# Designing a minibinder for ThiS, mutation by mutation

The target is the thiamine biosynthesis protein ThiS from Marinomonas piezotolerans.

Target sequence: MIRKLLQDHYSKPFSKEHAMQLSVNDELIQSEHNLLGDLIETVVPREQRVAVAVNQQIVPRSQWSKHVLKDNDRIDIFESIAGG

Starting binder: QQAPPPPTDPDIRDVLAELFDIFQDNIRNMLRPAERAAPPPPPKKKKKKRRRRRRRRRRRARRMLRRLSARARRRLLRMLEILYNQMQQYLNQ

A model of the two together, with the target as the first chain:
Amino acid sequence: MIRKLLQDHYSKPFSKEHAMQLSVNDELIQSEHNLLGDLIETVVPREQRVAVAVNQQIVPRSQWSKHVLKDNDRIDIFESIAGG
Amino acid sequence: QQAPPPPTDPDIRDVLAELFDIFQDNIRNMLRPAERAAPPPPPKKKKKKRRRRRRRRRRRARRMLRRLSARARRRLLRMLEILYNQMQQYLNQ
Repeated sequence: MIRKLLQDHYSKPFSKEHAMQLSVNDELIQSEHNLLGDLIETVVPREQRVAVAVNQQIVPRSQWSKHVLKDNDRIDIFESIAGG
Repeated sequence: QQAPPPPTDPDIRDVLAELFDIFQDNIRNMLRPAERAAPPPPPKKKKKKRRRRRRRRRRRARRMLRRLSARARRRLLRMLEILYNQMQQYLNQ
């Protein structure tokens, strides 16, 4: 009753700052990273060559550490197959 | 100032080259038959459905290849869309 309303209003803010919903290769994930470079380091092996696009725009590797992700960003990661 | 820009920034050129390499690898893999699928279940020996079993096996293999090909095709189309968008943005700047 009133106590429940106070708990809902007072308890904890539900903020997306702790996690974002992202689409990575058409899979929805919850990510705690707000930088593209951090996300890539989490999901891609360190020595793997990949091409990355965010919202259908290619992001060069030099920009990964500066690219700030937004909620509901679409990320496409294309890995190079060894033996190229 | 609206002269055609140079072909690409060095970073973008490198990414496009890598994306083309990835695209070529995916096409090459798509044209090759999958090297190995999971082993099929053991066939029923008692029934003489050899002709039907062979057709069912082919149909099942085609369905698996079509599903793999469809996903791979979708990813290839996604790569082409991204390349197209990037080139359009670059040319329209």

All structures and binding outcomes here are computed predictions, untested by experiment.

## Trial 1: D11E/I82F

Problem: Binder D11, in helix 1, touches target P60 and hydrogen-bonds to S62. Binder I82, in helix 2, rests on target A53, I58, D76 and F78. True or false: D11E/I82F weakens predicted binding.

Solution: False, predicted binding strengthens, and this becomes the parent, the best design so far, on which new mutations are made. E11 keeps the same partners, while F82 trades target D76 for Q56. Binder N26 gains hydrogen bonds to the target backbone. Longer reach or broader hydrophobic cover may help, but their effects cannot be separated.

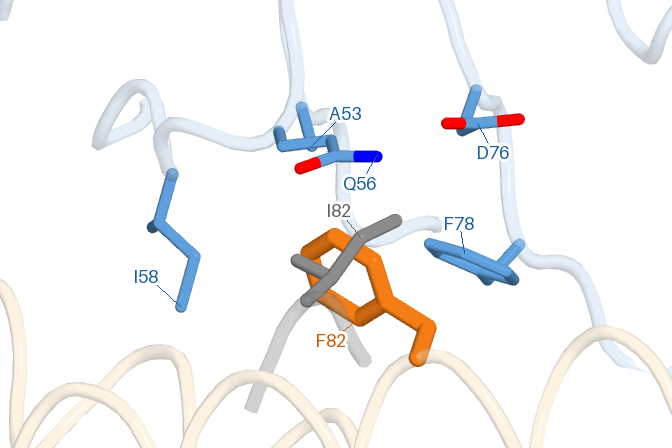
I82F near target A53, Q56, I58, D76 and F78, with the old side chain gray, the new one orange and target residues blue. Here and below, any dashes link polar atoms that lie close in one sampled model; the text goes by what most predictions agree on, which may be fewer bonds.

## Trial 2: N26Y/Q86W

Problem: Binder N26 hydrogen-bonds to the backbone of target E79 and I81, and binder Q86 to that of target Q56. May I ask whether N26Y/Q86W is bad news for predicted binding?

Solution: Yes, it's bad news, and the parent stays. The model cannot place this binder reliably. Replacing amides with bulky rings may sacrifice the backbone hydrogen bonds, though either mutation could be responsible.

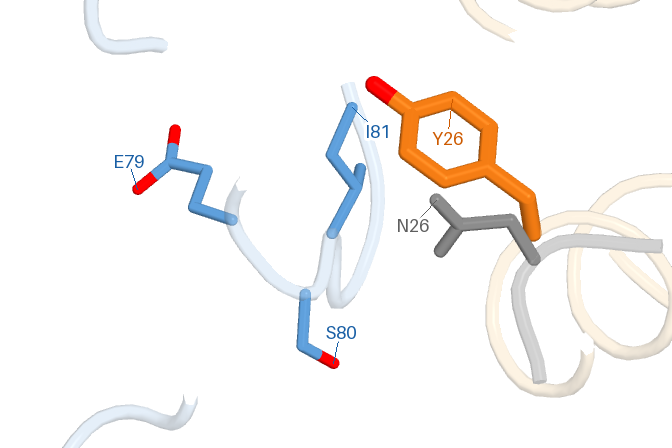
N26Y beside target E79, S80 and I81.

## Trial 3: V15I/E18D

Problem: In helix 1, binder V15 lies against target I58 and P60, and binder E18 forms a salt bridge with target R49. Would you expect V15I/E18D to help the binder engage?

Solution: No, it should hinder engagement, so the parent stands. With no trustworthy pose, the cause is a guess: isoleucine may crowd its site, or aspartate, a poorer helix former, may unsettle the helix.

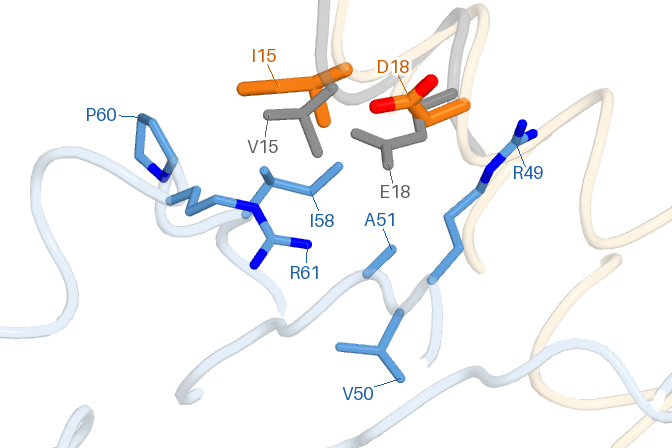
V15I/E18D among target R49, V50, A51, I58, P60 and R61.

## Trial 4: P4L

Problem: Binder P4 sits in a loop near the N-terminus, without lasting target contact. True or false: P4L weakens predicted binding.

Solution: False; predicted binding barely shifts, and P4L is dropped. L4 also stays clear of the target, which probably explains the tie. Binder R75 picks up a hydrogen bond to the backbone of target I77, to no evident benefit.

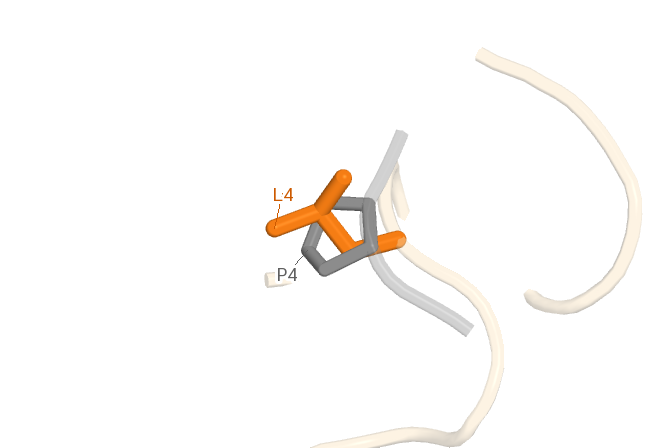
P4L, with the old binder laid onto the new pose and no target residue close enough to draw.

## Trial 5: E11L/R78V

Problem: Binder E11 touches target P60 and hydrogen-bonds to S62, while binder R78 pairs with the charge of target D26. If you don't mind my asking, is E11L/R78V bad news for predicted binding?

Solution: No, neither good nor bad, and the parent remains. L11 keeps P60 but loses the hydrogen bond, and V78 only grazes target D26, D76 and F78. Binder R75 gains a salt bridge to target D76 and a hydrogen bond to N25, perhaps compensating.

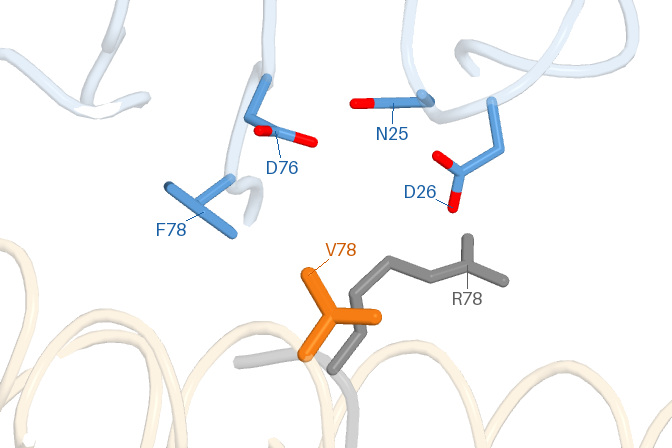
R78V near target N25, D26, D76 and F78.

## Trial 6: E18P/Q89N

Problem: Binder E18 makes its salt bridge with target R49, and binder Q89, in helix 2, just brushes target Q56. Would you expect E18P/Q89N to aid engagement?

Solution: No, it should hinder engagement severely, and both mutations are discarded. No reliable pose emerges. Proline is the likelier cause, since it lacks the backbone NH that a helix needs, but Q89N is not tested separately.

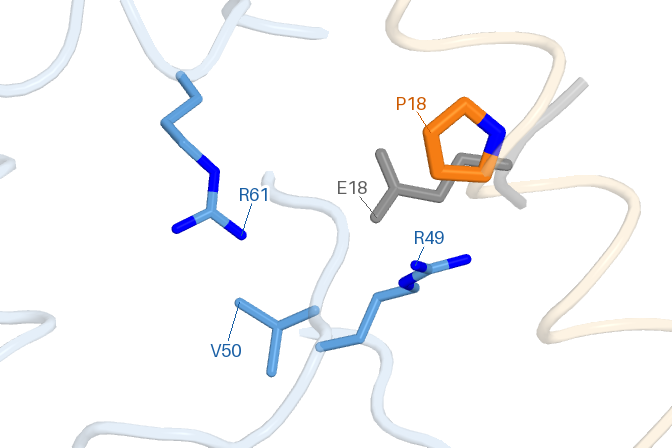
E18P near target R49, V50 and R61.

## Trial 7: I12L/F82L

Problem: Binder I12 leans on target I58, and binder F82 covers target A53, Q56, I58 and F78. True or false: I12L/F82L weakens predicted binding.

Solution: True, it is predicted to be weaker, so the parent is kept. L82 has the same partners, but L12 loses steady contact. Binder L16 leaves target I58, binder L19 leaves target F78, and binder Q86 loses its backbone hydrogen bond. The helices may sit less snugly, through either mutation.

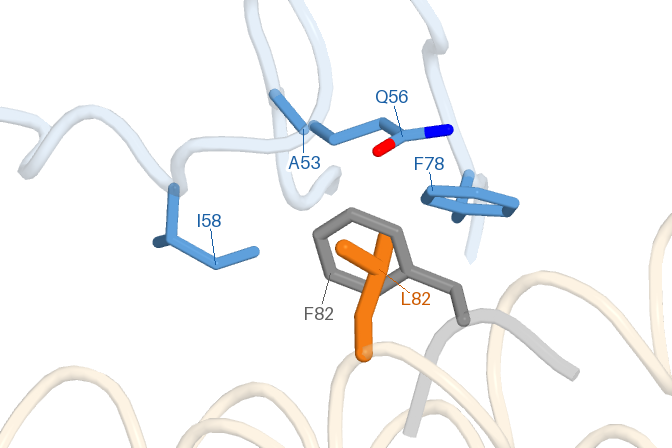
F82L against target A53, Q56, I58 and F78.

## Trial 8: L19I/D21Y

Problem: Binder L19 nestles against target A51 and F78, and binder D21 forms a salt bridge with target R49. Might I ask whether L19I/D21Y is bad news for modelled binding?

Solution: No, neither good nor bad; the parent carries on. I19 preserves the hydrophobic contacts, and Y21 lies against R49. Binder D25 swaps its R49 salt bridge for a hydrogen bond to target S80. Charge pairing with R49 appears replaceable here.

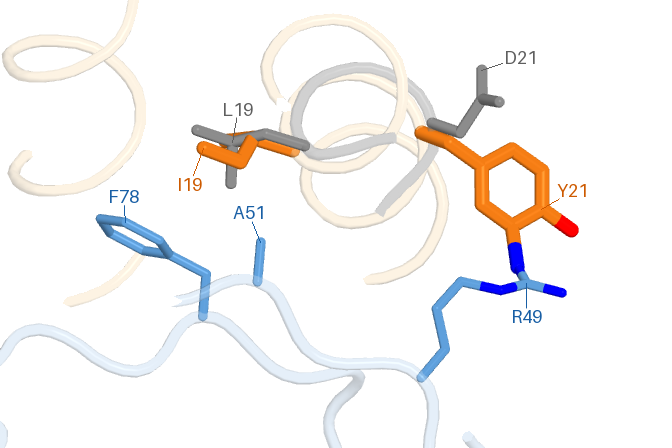
L19I/D21Y with target R49, A51 and F78.

## Trial 9: P10E

Problem: Binder P10, early in helix 1, has no stable target partner. Would you expect P10E to help engagement?

Solution: No, predicted engagement seems unaffected, and P10 stays. E10 finds no partner either, so its charge probably has little to act on. New contacts from binder P7 to target P60 and from binder Q86 to target I58 bring no clear gain.

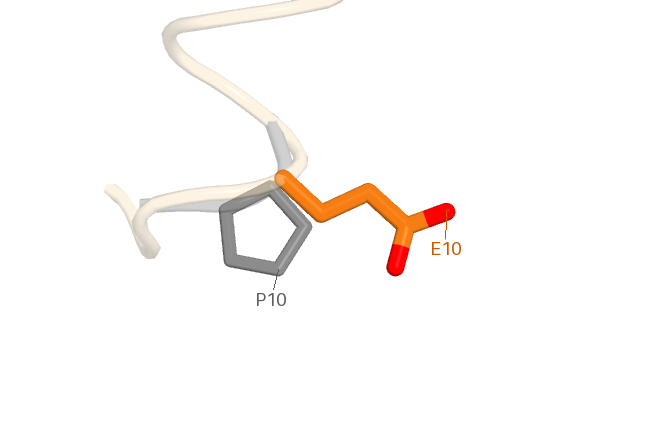
P10E, with no target residue near enough to show.

## Trial 10: V15A/F82I

Problem: Binder V15 meets target I58 and P60, while binder F82 spans target A53, Q56, I58 and F78. True or false: V15A/F82I weakens predicted binding.

Solution: False, predicted binding grows stronger, giving a new parent. A15 keeps both partners, and I82 keeps all but I58. Binder L19 now reaches target I58, binder I22 reaches A51, and binder E11 hydrogen-bonds to Q63. A smaller residue at 15 may let helix 1 settle closer, consistent with the V15I/E18D setback, although the return to I82 could contribute too.

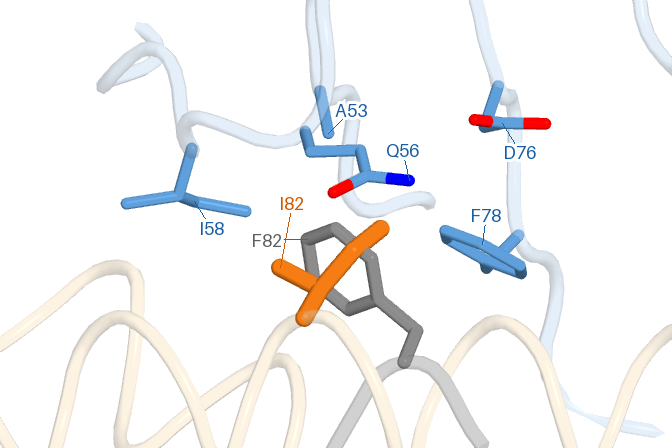
F82I among target A53, Q56, I58, D76 and F78.

## Trial 11: P4L/A38M

Problem: Binder P4 and A38 both lie in loops, without persistent target contact. I would like to ask whether P4L/A38M is bad news for predicted binding.

Solution: No, neither good nor bad, and neither mutation is kept. Both new side chains remain off the interface, where added hydrophobic surface presumably has nothing to bury against.

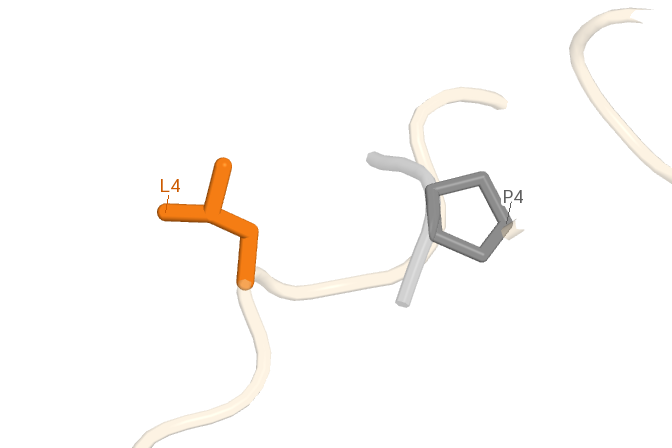
P4L after overlaying the old binder on the new pose, with no target residue in drawing range.

## Trial 12: D14E

Problem: Binder D14 lies in helix 1 but holds no steady contact with the target. Would you expect D14E to help the binder engage?

Solution: No, modelled engagement seems unaffected, so D14 remains. E14 keeps the charge, and its extra methylene apparently brings no partner within reach.

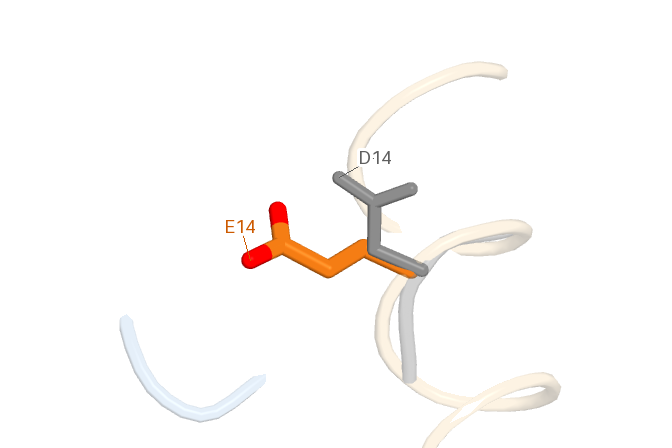
D14E, too far from the target for any target residue to appear.

## Trial 13: D21A/Q89R

Problem: In the current parent, neither binder D21 nor Q89 touches the target consistently. True or false: D21A/Q89R weakens predicted binding.

Solution: False; predicted binding hardly moves, and the parent is unchanged. A21 skims target R49, and R89 skims target Q57. Both positions seem too peripheral for these charge changes to matter.

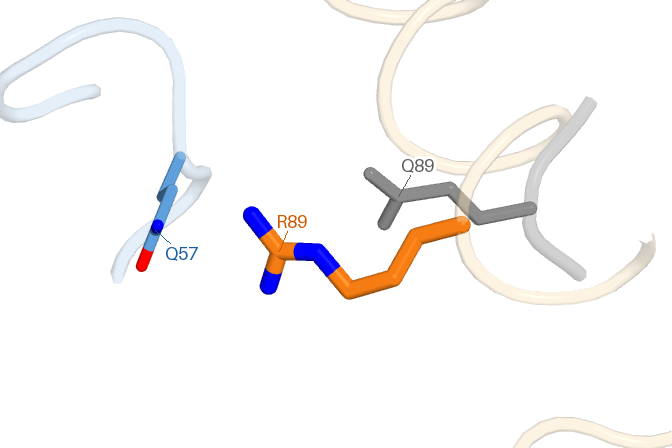
Q89R near target Q57.

## Trial 14: I22V/I82Y

Problem: Binder I22 sits against target V50, A51, F78 and S80, and binder I82 against target A53, Q56 and F78. May I ask whether I22V/I82Y is bad news for predicted binding?

Solution: Yes, it's bad news, and the parent holds. V22 trades target A51 and S80 for R49 and E79. Y82 adds target I58 and a hydrogen bond to D76, but binder A15 and L16 lose I58. Valine may underfill its site, or tyrosine may nudge helix 1 aside. Size at 82 alone is an unlikely explanation, since phenylalanine is accommodated earlier.

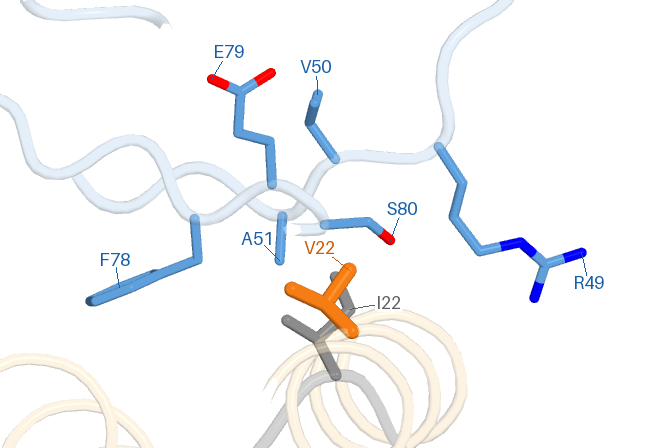
I22V among target R49, V50, A51, F78, E79 and S80.

## Trial 15: P4L

Problem: Binder P4 still has no regular target partner. Would you expect P4L alone to help this parent engage?

Solution: No, predicted engagement seems unaffected, and proline stays. L4 again makes no lasting contact. Binder R75 gains a salt bridge with target D76, but so distant a change may just reflect variation between models.

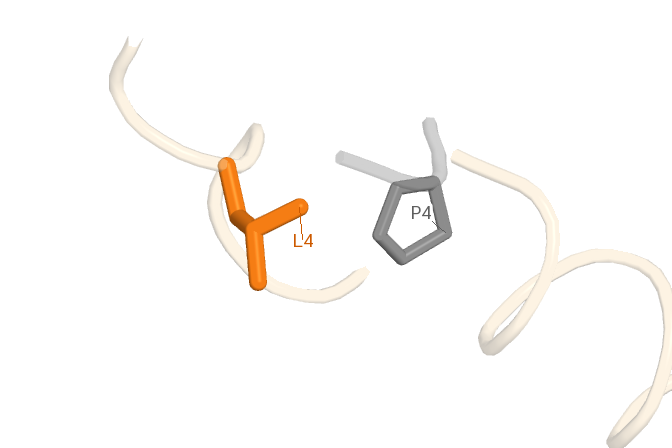
P4L, with the old binder superimposed on the new pose and no target residue close enough to show.

## Trial 16: E18L/R75K

Problem: Binder E18 forms a salt bridge with target R49, while binder R75 only brushes target F78 and E79. True or false: E18L/R75K weakens predicted binding.

Solution: False; predicted binding is about level, and the parent is retained. L18 contacts target A51, and K75 grazes F78. The salt bridge seems dispensable. Leucine, like glutamate, suits a helix, whereas aspartate and proline do not, which could explain the earlier setbacks involving position 18.

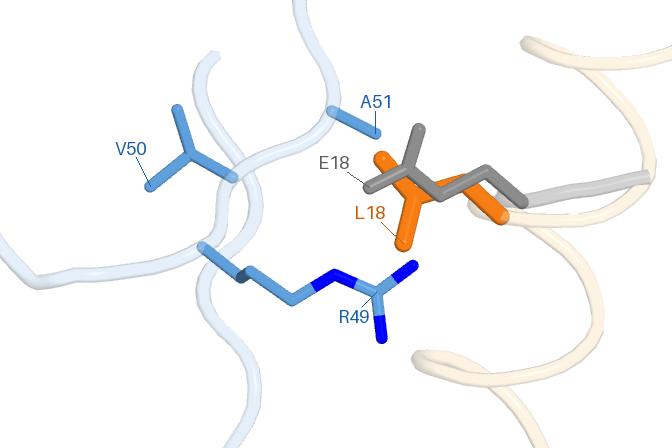
E18L near target R49, V50 and A51.

## Trial 17: R62A

Problem: Binder R62, in helix 2, makes no sustained target contact. If I may ask, is R62A bad news for predicted binding?

Solution: No, neither good nor bad, so R62 is kept. A62 is likewise off the interface, the likely reason for the tie. Elsewhere, binder E18 gains a salt bridge to target R61, and binder R78 loses one to target D26.

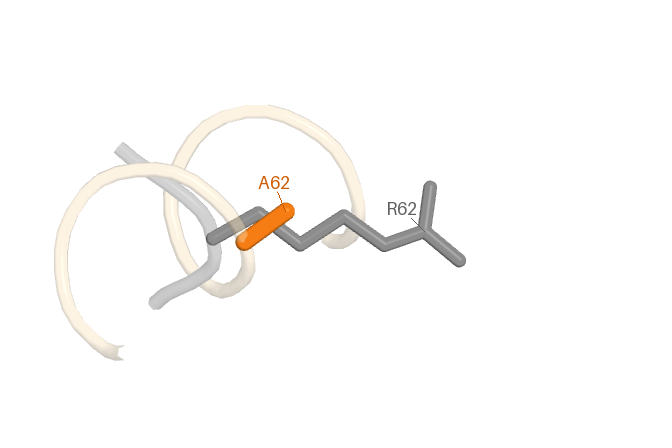
R62A, with the old binder aligned to the new pose and no target residue near enough to draw.

## Trial 18: M79L

Problem: Binder M79, in helix 2, presses against target F78. Would you expect M79L to help engagement?

Solution: Yes, it should help, and this becomes the parent. L79 still meets F78, while binder E18 gains a salt bridge to target R61 and binder E81 loses a hydrogen bond to Q56. That bridge also appears in neutral trials, so the contacts do not explain the gain. Leucine, less flexible than methionine, may fit the ring at a lower entropic cost.

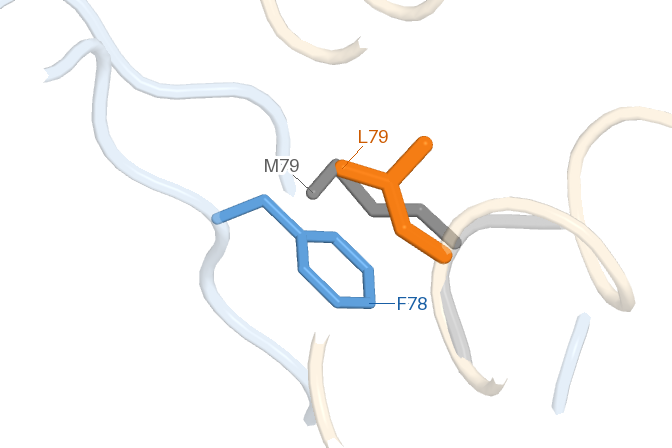
M79L against target F78.

## What the target wants from a binder

The best design carries D11E/V15A/M79L, with position 82 back at isoleucine. Its modelled interface is confident, and its predicted binding is far better than that of the starting binder.

Final binder: QQAPPPPTDPEIRDALAELFDIFQDNIRNMLRPAERAAPPPPPKKKKKKRRRRRRRRRRRARRMLRRLSARARRRLLRLLEILYNQMQQYLNQ

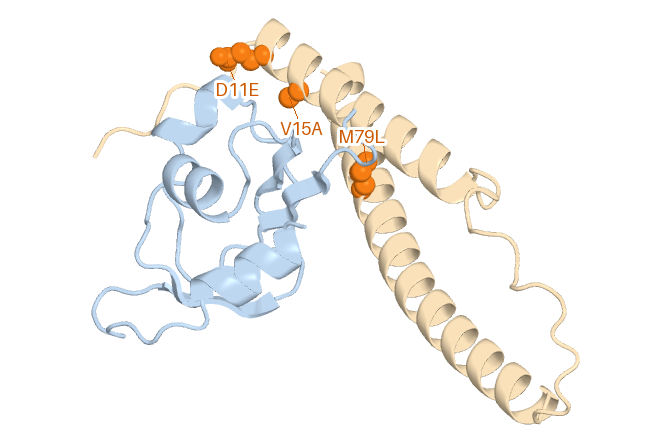
The final complex, with the target pale blue, the binder pale orange and side chains that differ from the start as orange spheres.

The predictions favor hydrophobic cover for target A51, A53, I58 and F78, supplied by binder L19, I22, L79 and I82. They also favor a small residue at binder position 15, facing target I58 and P60. Among the gains, only leucine at 79 is isolated by a single mutation.

Around this core, binder E11 hydrogen-bonds to target S62 and Q63, and binder Q86 to the backbone of target Q56 and I58. Binder E18, D25 and R78 pair with target R61, R49 and D76, respectively. Yet positions 11, 18 and 78 accept hydrophobic replacements in paired trials, so their charges appear optional.

The predictions argue against proline or aspartate at 18, extra bulk at 15, large aromatics at 26 and 86, and the combinations I12L/F82L and I22V/I82Y, although each warning rests on a double mutation. Changes at positions 4, 10, 14, 38 and 62, which do not hold on to the target, offer little predicted benefit.